Reading a nanobody interface built around a tyrosine

A tyrosine on one of the target's helices was the landmark of this site, lying among leucine, isoleucine and phenylalanine side chains with several charged residues nearby. The target was a phage tail assembly chaperone protein (E, or 41 or 14) from Bacteria, possibly a single domain of it, and the binder was a nanobody of 121 residues. Every structure described here was computed, and every effect rests on a prediction of the interface, with nothing measured.

Target sequence: MAYQIEVKQIKPFPVAEFEVTVSGKTQTTHIVSLEESYFKKLTEGRITAEKLVYLSFEFLLDREPNTSILKRFNLREINHYFPEYENEIVTMF

Starting nanobody: QVQLVETGGGSVQAGDSLTLSCAASERISSFALLGWYRQVPGKEREPVAALFVHSGRTNYADSVEGRFTISRDNAKNTMYLRMSSLKPEDTAVYYCAAMRLILASEEDVYWGQGTQVTVSS

Co-folded model of the target and the binder:
């Protein structure tokens, strides 16, 4: 299934927030929080925070429909549910 | 209000098998994620197994991979945890869990009351 993902930062670090709109069969909107320490640990500065959130939704949507994704969550939660996330996401930078 | 009721716990010997059941008060197809967690006294509750309802994906803790299987029966509104090759370190209170959406924090999870599993060496 093809999705369109739009990411907009709505709050700055140290705990950034992003509004993510996913358009597919059904449109959903999500608020994703991202702690600066987690962002730096994961990316080591190789990509922007907006790009990380975008790629993270590509990862999620390859596995689950947008209608199953919680409307508000912290990006660190992905690895708790998908243990391969941190290893795979860094290959997508 | 969602109610989850675990059954099937008990005392067994190392190497034995045991199957836990969790009956739900509503259709389990209304959830995005089903799971089992366990807790040893003095430690935090930890995930054991998860079943993603839409994709059928399953995840297991490293310590139980290859030994435990999560499954469901939609007609009976019941999820299961089949535990084989049980070890003393599997001794814990086991909780079934359900979430309407994935990536939830603990406060967004429906929990059962727990069932004790004790594995003797």
């Amino acid at each position: 299934m093809a999705y369109q993902i739009e990411v907009k930062q709505i709050k700055p670090f140290p705990v950034a927030e992003f509004e993510v709109t996913v358009s597919g069969k059904t449109q959903t909107t999500h608020i994703v929080s991202l702690e600066e320490s987690y962002f730096k640990k994961l990316t080591e500065g190789r990509i922007t925070a907006e790009k990380l959130v975008y790629l993270s939704f590509e990862f999620l949507l390859d596995r689950e429909p947008n209608t199953s994704i919680l409307k508000r969550f912290n990006l660190r939660e992905i690895n708790h549910y998908f243990p391969e996330y941190e290893n795979e996401i860094v290959t997508m930078f | 209000q969602v109610q989850l009721v675990e059954t099937g716990g008990g005392s067994v010997q190392a190497g034995d098998s045991l199957t836990l059941s969790c009956a739900a008060s509503e259709r389990i197809s209304s959830f995005a994620l089903l799971g089992w967690y366990r807790q040893v006294p003095g430690k935090e509750r930890e995930p054991v197994a998860a079943l993603f309802v839409h994709s059928g994906r399953t995840n297991y803790a490293d310590s139980v991979e290859g030994r435990f299987t999560i499954s469901r029966d939609n007609a009976k509104n019941t999820m299961y945890l089949r535990m084989s090759s049980l070890k003393p370190e599997d001794t814990a209170v086991y909780y079934c869990a359900a979430m309407r959406l994935i990536l939830a924090s603990e406060e967004d999870v429906y929990w059962g009351q727990g069932t004790q599993v004790t594995v003797s060496s």

Residues are numbered sequentially along each chain, without an antibody numbering scheme. The tyrosine was target Y81, and all three binder loops reached it, through L33 in CDR1, F52 and N59 in CDR2, and M99, L103 and A104 in CDR3. Binder residues 101 and 102 ran alongside the target loop from S68 to L70, while CDR2 also faced target R63, E64, P65 and E84. Each step edited the best design so far, called the current lead, and was compared with it.

The first step, N59D, was predicted to be strongly deleterious. Binder N59 had formed a hydrogen bond to the backbone of target Y81, and with aspartate the complex could no longer be placed reliably. Asparagine can donate a hydrogen bond to a backbone carbonyl, whereas a charged aspartate can only accept, so the edit may have removed a needed donor. The starting design remained the current lead.

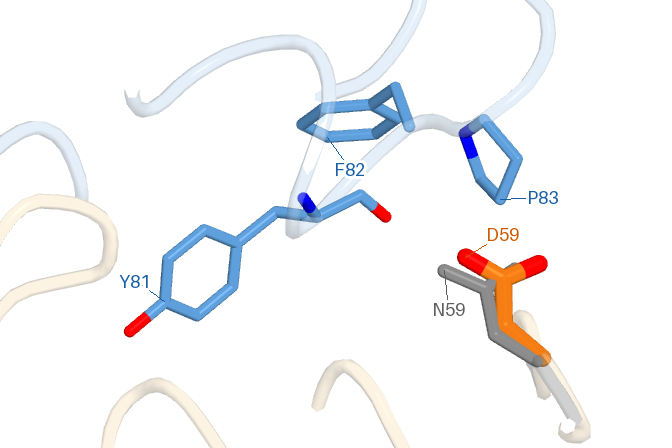
N59D is laid onto the earlier design's pose beside target Y81, F82 and P83, with the old side chain gray, the new one orange and the target's residues blue. Here and below, any dashes link polar atoms that lie close in one sampled model; the text goes by what most predictions agree on, which may be fewer bonds.

L33Y was predicted to improve binding. Both the old leucine and the new tyrosine rested against target Y81, but an aromatic ring offers a broader, flatter surface, which plausibly suited that partner better. Nearby, binder L103 gained contact with target E77, and binder R57 exchanged its packing against target F82 for packing against R63. This variant became the current lead.

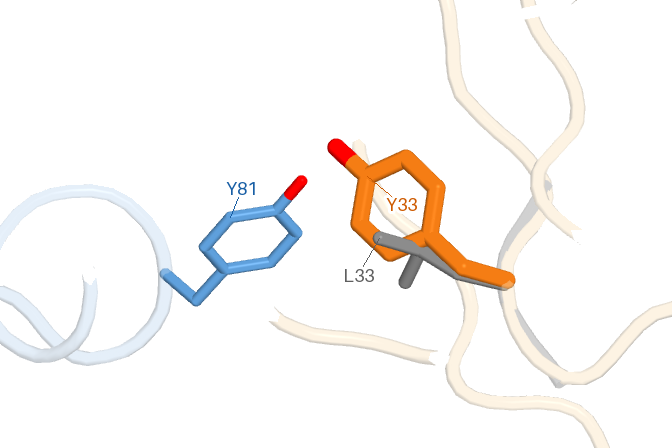
L33Y is shown with target Y81.

For A104L, the prediction was a severe impairment of binding. Binder A104 had hydrogen bonded to target Y81 through its backbone, and the leucine variant yielded no dependable binding mode. Leucine has the same backbone groups, which suggested that the added bulk disturbed the way CDR3 settled. Alanine was kept.

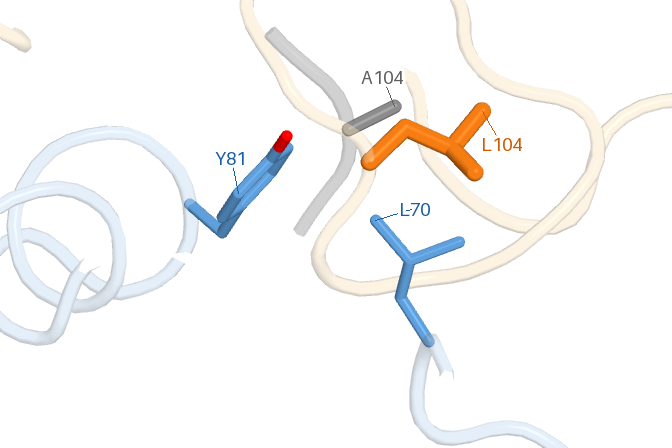
A104L is shown with target L70 and Y81.

I102L was predicted to be highly deleterious. Binder I102 had lain against target E64, I69 and F82 while its backbone hydrogen bonded to the backbone of S68 and L70. Leucine preserved those bonds but lost I69, and the nanobody shifted. Binder Y33 and F52 left target Y81, and binder S55 lost its hydrogen bond to target E64. New contacts, including binder Y33 with target F82 and binder P47 with target P83, did not compensate. Isoleucine branches closer to the backbone than leucine and favors an extended chain, so shape probably mattered here beyond hydrophobicity. The edit was dropped.

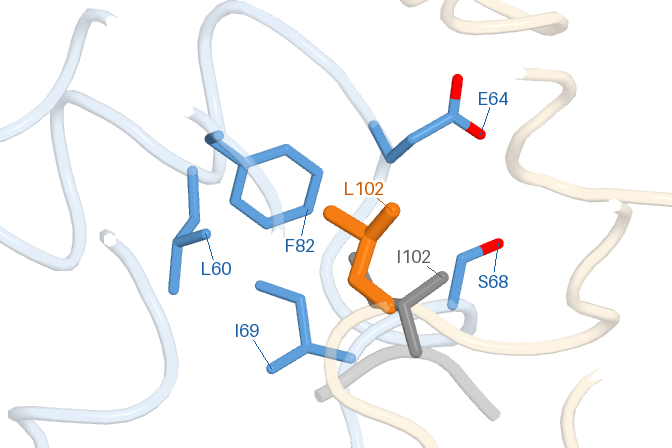
I102L is shown with target L60, E64, S68, I69 and F82.

The next step, V109F, was predicted to be beneficial. Binder V109 had made no consistent contact with the target, whereas the longer phenylalanine reached target Y81. Binder M99 gave up its contact with that tyrosine, and the backbone of binder L103 gained a hydrogen bond to it. A second new ring against Y81 appeared to serve better than the flexible methionine it displaced. The current lead now carried L33Y+V109F.

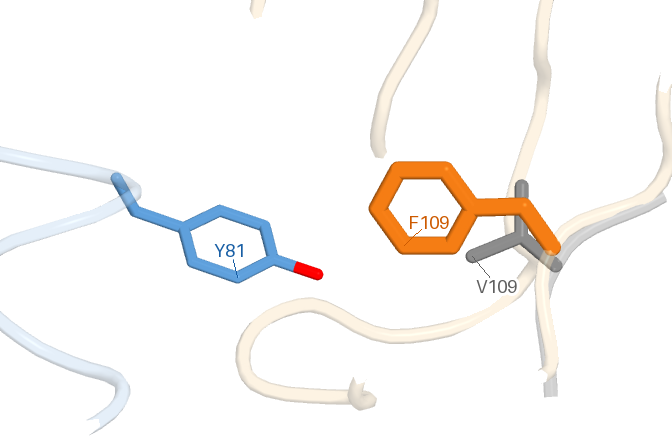
V109F is shown with target Y81.

N59M+L101T was predicted to impair binding. At binder position 59, methionine replaced the hydrogen bond to the target Y81 backbone with packing against Y81 and P83. At position 101, threonine kept the leucine's contacts with target S68 and L70 and added I69. Elsewhere, binder F109 and the backbone of L103 lost their links to target Y81, and binder R57 no longer packed against target R63. Losing the asparagine's hydrogen bond would fit the N59D result, but the cost could not be assigned to either edit alone. Neither was carried forward.

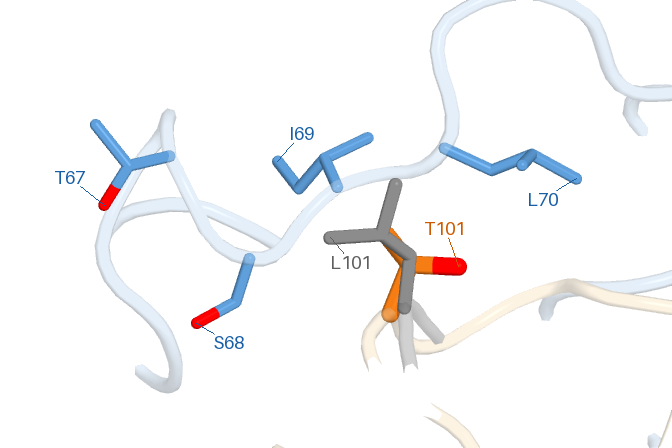
L101T is shown with target T67, S68, I69 and L70.

A large impairment of binding was predicted for R57E. Binder R57 had rested against target R63 despite their like charges, so reversing its charge might have seemed attractive, yet the glutamate variant had no reliable docked position. Target E64 and E84 also bordered this region, and R57 had formed a salt bridge with E84 in the starting design. Those acids may have repelled the glutamate more than R63 attracted it. Arginine stayed.

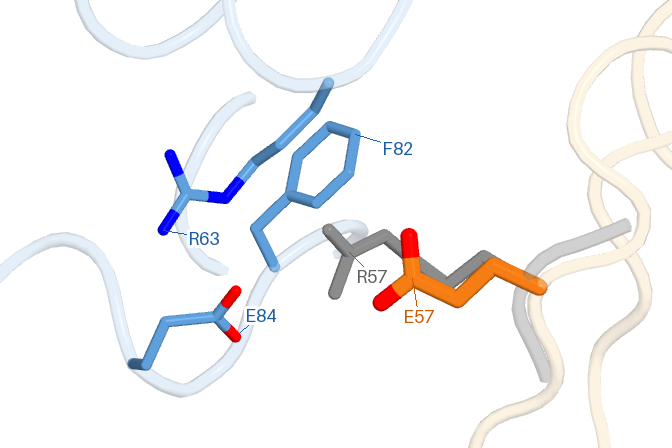
R57E is laid onto the earlier design's pose near target R63, F82 and E84.

A104L, tried again now that F109 was present, was predicted to be strongly deleterious. In place of the alanine's backbone hydrogen bond to target Y81, there was once more no trustworthy arrangement of the two proteins. The added ring had apparently not made leucine any easier to accommodate, and the current lead stood.

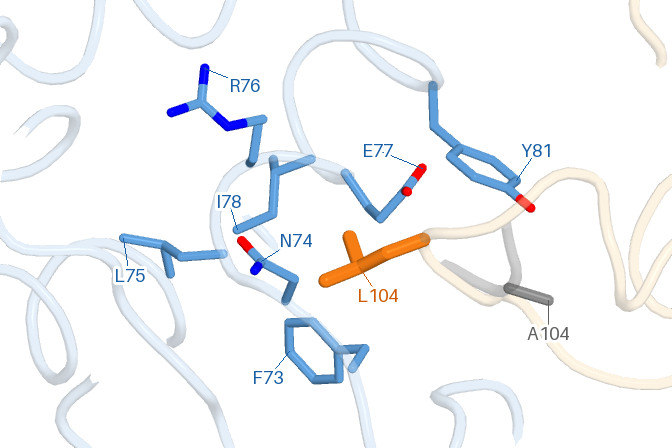
A104L is laid onto the earlier design's pose among target F73, N74, L75, R76, E77, I78 and Y81.

S105R+F109I was predicted to impair binding greatly. Binder S105 had only grazed target E77, and arginine formed a salt bridge with it. Isoleucine at binder position 109, however, did not keep the phenylalanine's contact with target Y81. Binder M99 returned to that tyrosine, while I102 lost contact with it and L103 lost its backbone hydrogen bond. This largely undid the changes seen with V109F, making the missing ring a plausible cause, although the arginine could also have contributed. Both edits were discarded.

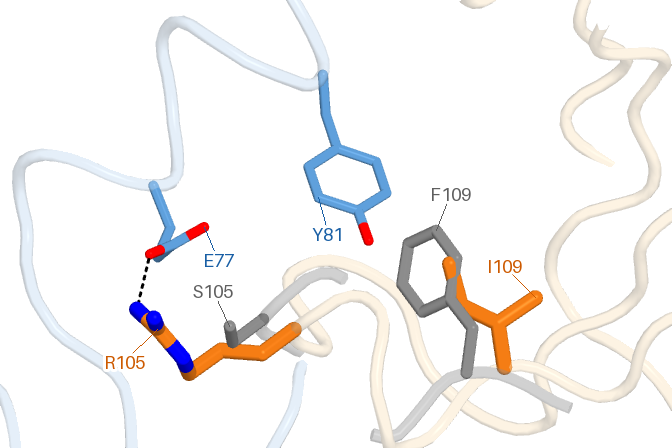
S105R+F109I is shown with target E77 and Y81.

The pair H54K+L101H was predicted to improve binding. Lysine at binder position 54 lay against target P65, as histidine had. Histidine at binder position 101 retained target S68 and L70 and added I69. The lysine's charge may have suited nearby target E64, though no salt bridge appeared, and the histidine ring may have covered the loop well. Contact with I69 was an incomplete explanation, since threonine had made it too, and neither edit was tested alone. Both joined the current lead.

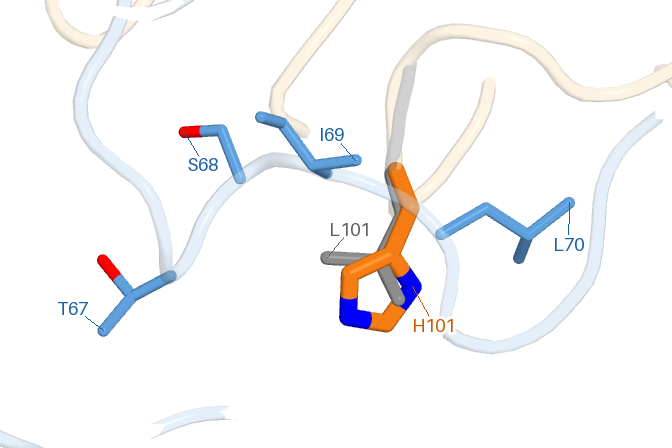
L101H is shown with target T67, S68, I69 and L70.

With S55N+S105A, the predicted effect was severely deleterious. Binder S55 had hydrogen bonded to target E64, and binder S105 had sat at the fringe of target E77. The double variant could not be positioned with confidence. The longer asparagine may have spoiled a bond suited to a short hydroxyl side chain, but a role for the alanine could not be excluded. Both serines were retained.

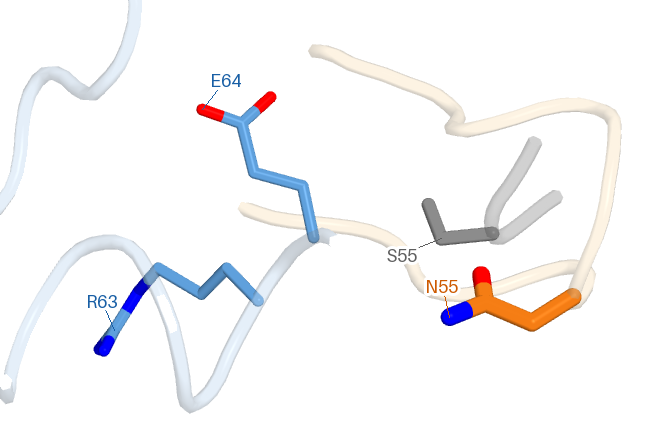
S55N is shown with target R63 and E64.

On this updated lead, A104L was again predicted to impair binding severely. The alanine had still been hydrogen bonding to target Y81 through its backbone, and leucine again left the complex without a settled geometry. Recurrence on different backgrounds pointed to a local constraint, and the edit was set aside.

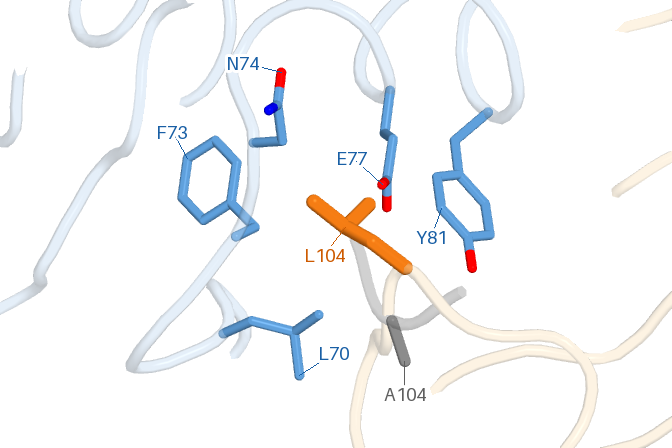
A104L is shown with target L70, F73, N74, E77 and Y81.

A104N was also predicted to be highly deleterious. No credible complex emerged to replace the one in which binder A104 bonded to target Y81. Because polar asparagine fared like nonpolar leucine, size seemed a likelier obstacle than polarity. The current lead was unchanged.

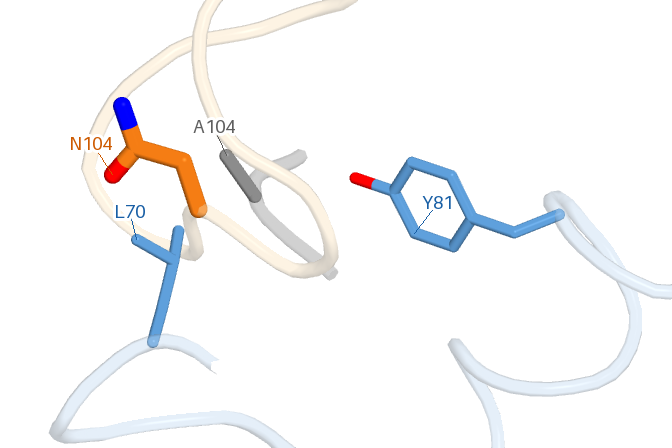
A104N is shown with target L70 and Y81.

H101W was predicted to be neutral. Tryptophan lay along target S68, I69 and L70, just as the binder's histidine had. The position evidently had room for a larger ring, but the extra surface found no new partner. Histidine was kept.

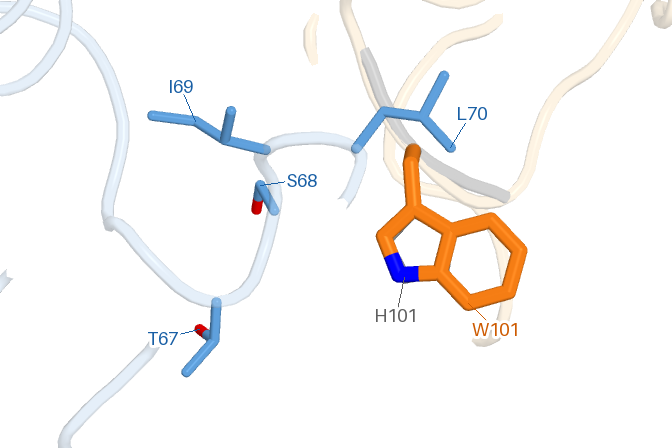
H101W is shown with target T67, S68, I69 and L70.

The edit Y33M was predicted to impair binding. Methionine still touched target Y81, but binder F109 lost its contact there and binder M99 took over. With both leucine and methionine faring less well than tyrosine, the ring at position 33 probably mattered, perhaps partly by helping to position F109. Tyrosine remained.

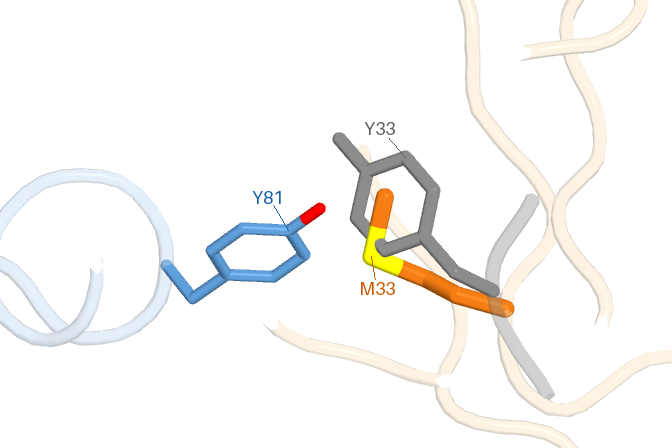
Y33M is shown with target Y81.

A104Y was predicted to be strongly deleterious. The binder's new tyrosine preserved the backbone hydrogen bond to target Y81 and added packing against target L70, so the contacts did not explain the loss. Strain from fitting a larger residue into CDR3 would be consistent with the leucine and asparagine results. Alanine was retained.

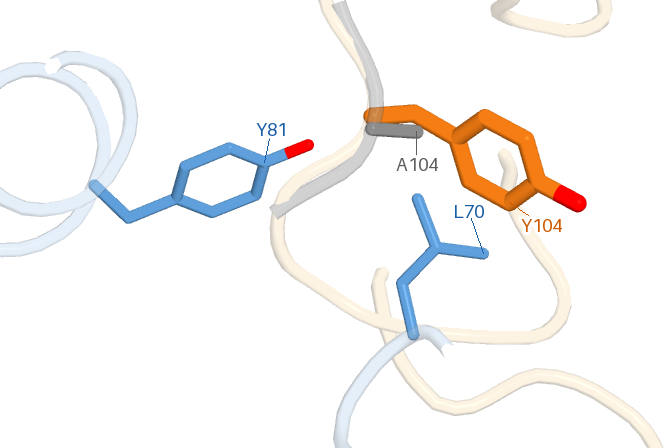
A104Y is shown with target L70 and Y81.

The best design overall carried L33Y+H54K+L101H+V109F. It was predicted to bind far better than the starting nanobody, and its interface was modelled with confidence.

Final nanobody: QVQLVETGGGSVQAGDSLTLSCAASERISSFAYLGWYRQVPGKEREPVAALFVKSGRTNYADSVEGRFTISRDNAKNTMYLRMSSLKPEDTAVYYCAAMRHILASEEDFYWGQGTQVTVSS

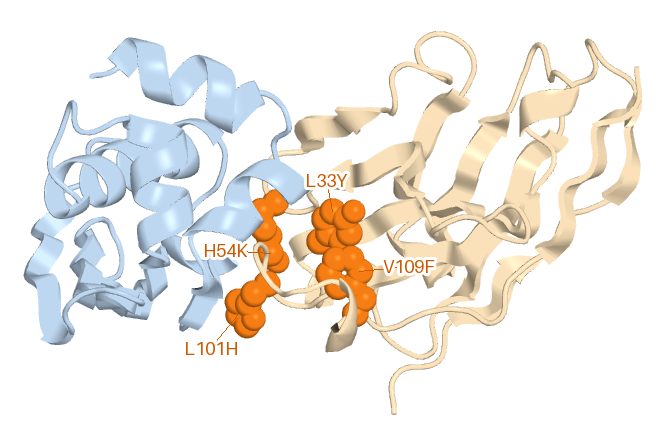
The whole final complex is shown with the target pale blue, the binder pale orange and the side chains that differ from the start as orange spheres.

The predictions favored a binder that surrounded target Y81 with aromatic rings, adding Y33 and F109 to the existing F52, and held it with hydrogen bonds from N59 and the backbone of L103 and A104. Isoleucine was preferred at binder position 102, where the backbone paired with target S68 and L70. Binder L103, never varied, covered the hydrophobic patch of target L60, F73 and I78. Histidine and tryptophan served about equally at binder position 101. In CDR2, the favored design kept arginine at 57 and serine at 55, opposite target E64, with lysine at 54, although the evidence for the latter two came only from paired edits.

The predictions disfavored acidic residues at binder positions 57 and 59, leucine at 102, the nonaromatic side chains tried at 33 and 109, and every enlargement tried at 104. A new salt bridge or packing contact was no assurance of better predicted binding, particularly when the contacts around target Y81 were disturbed.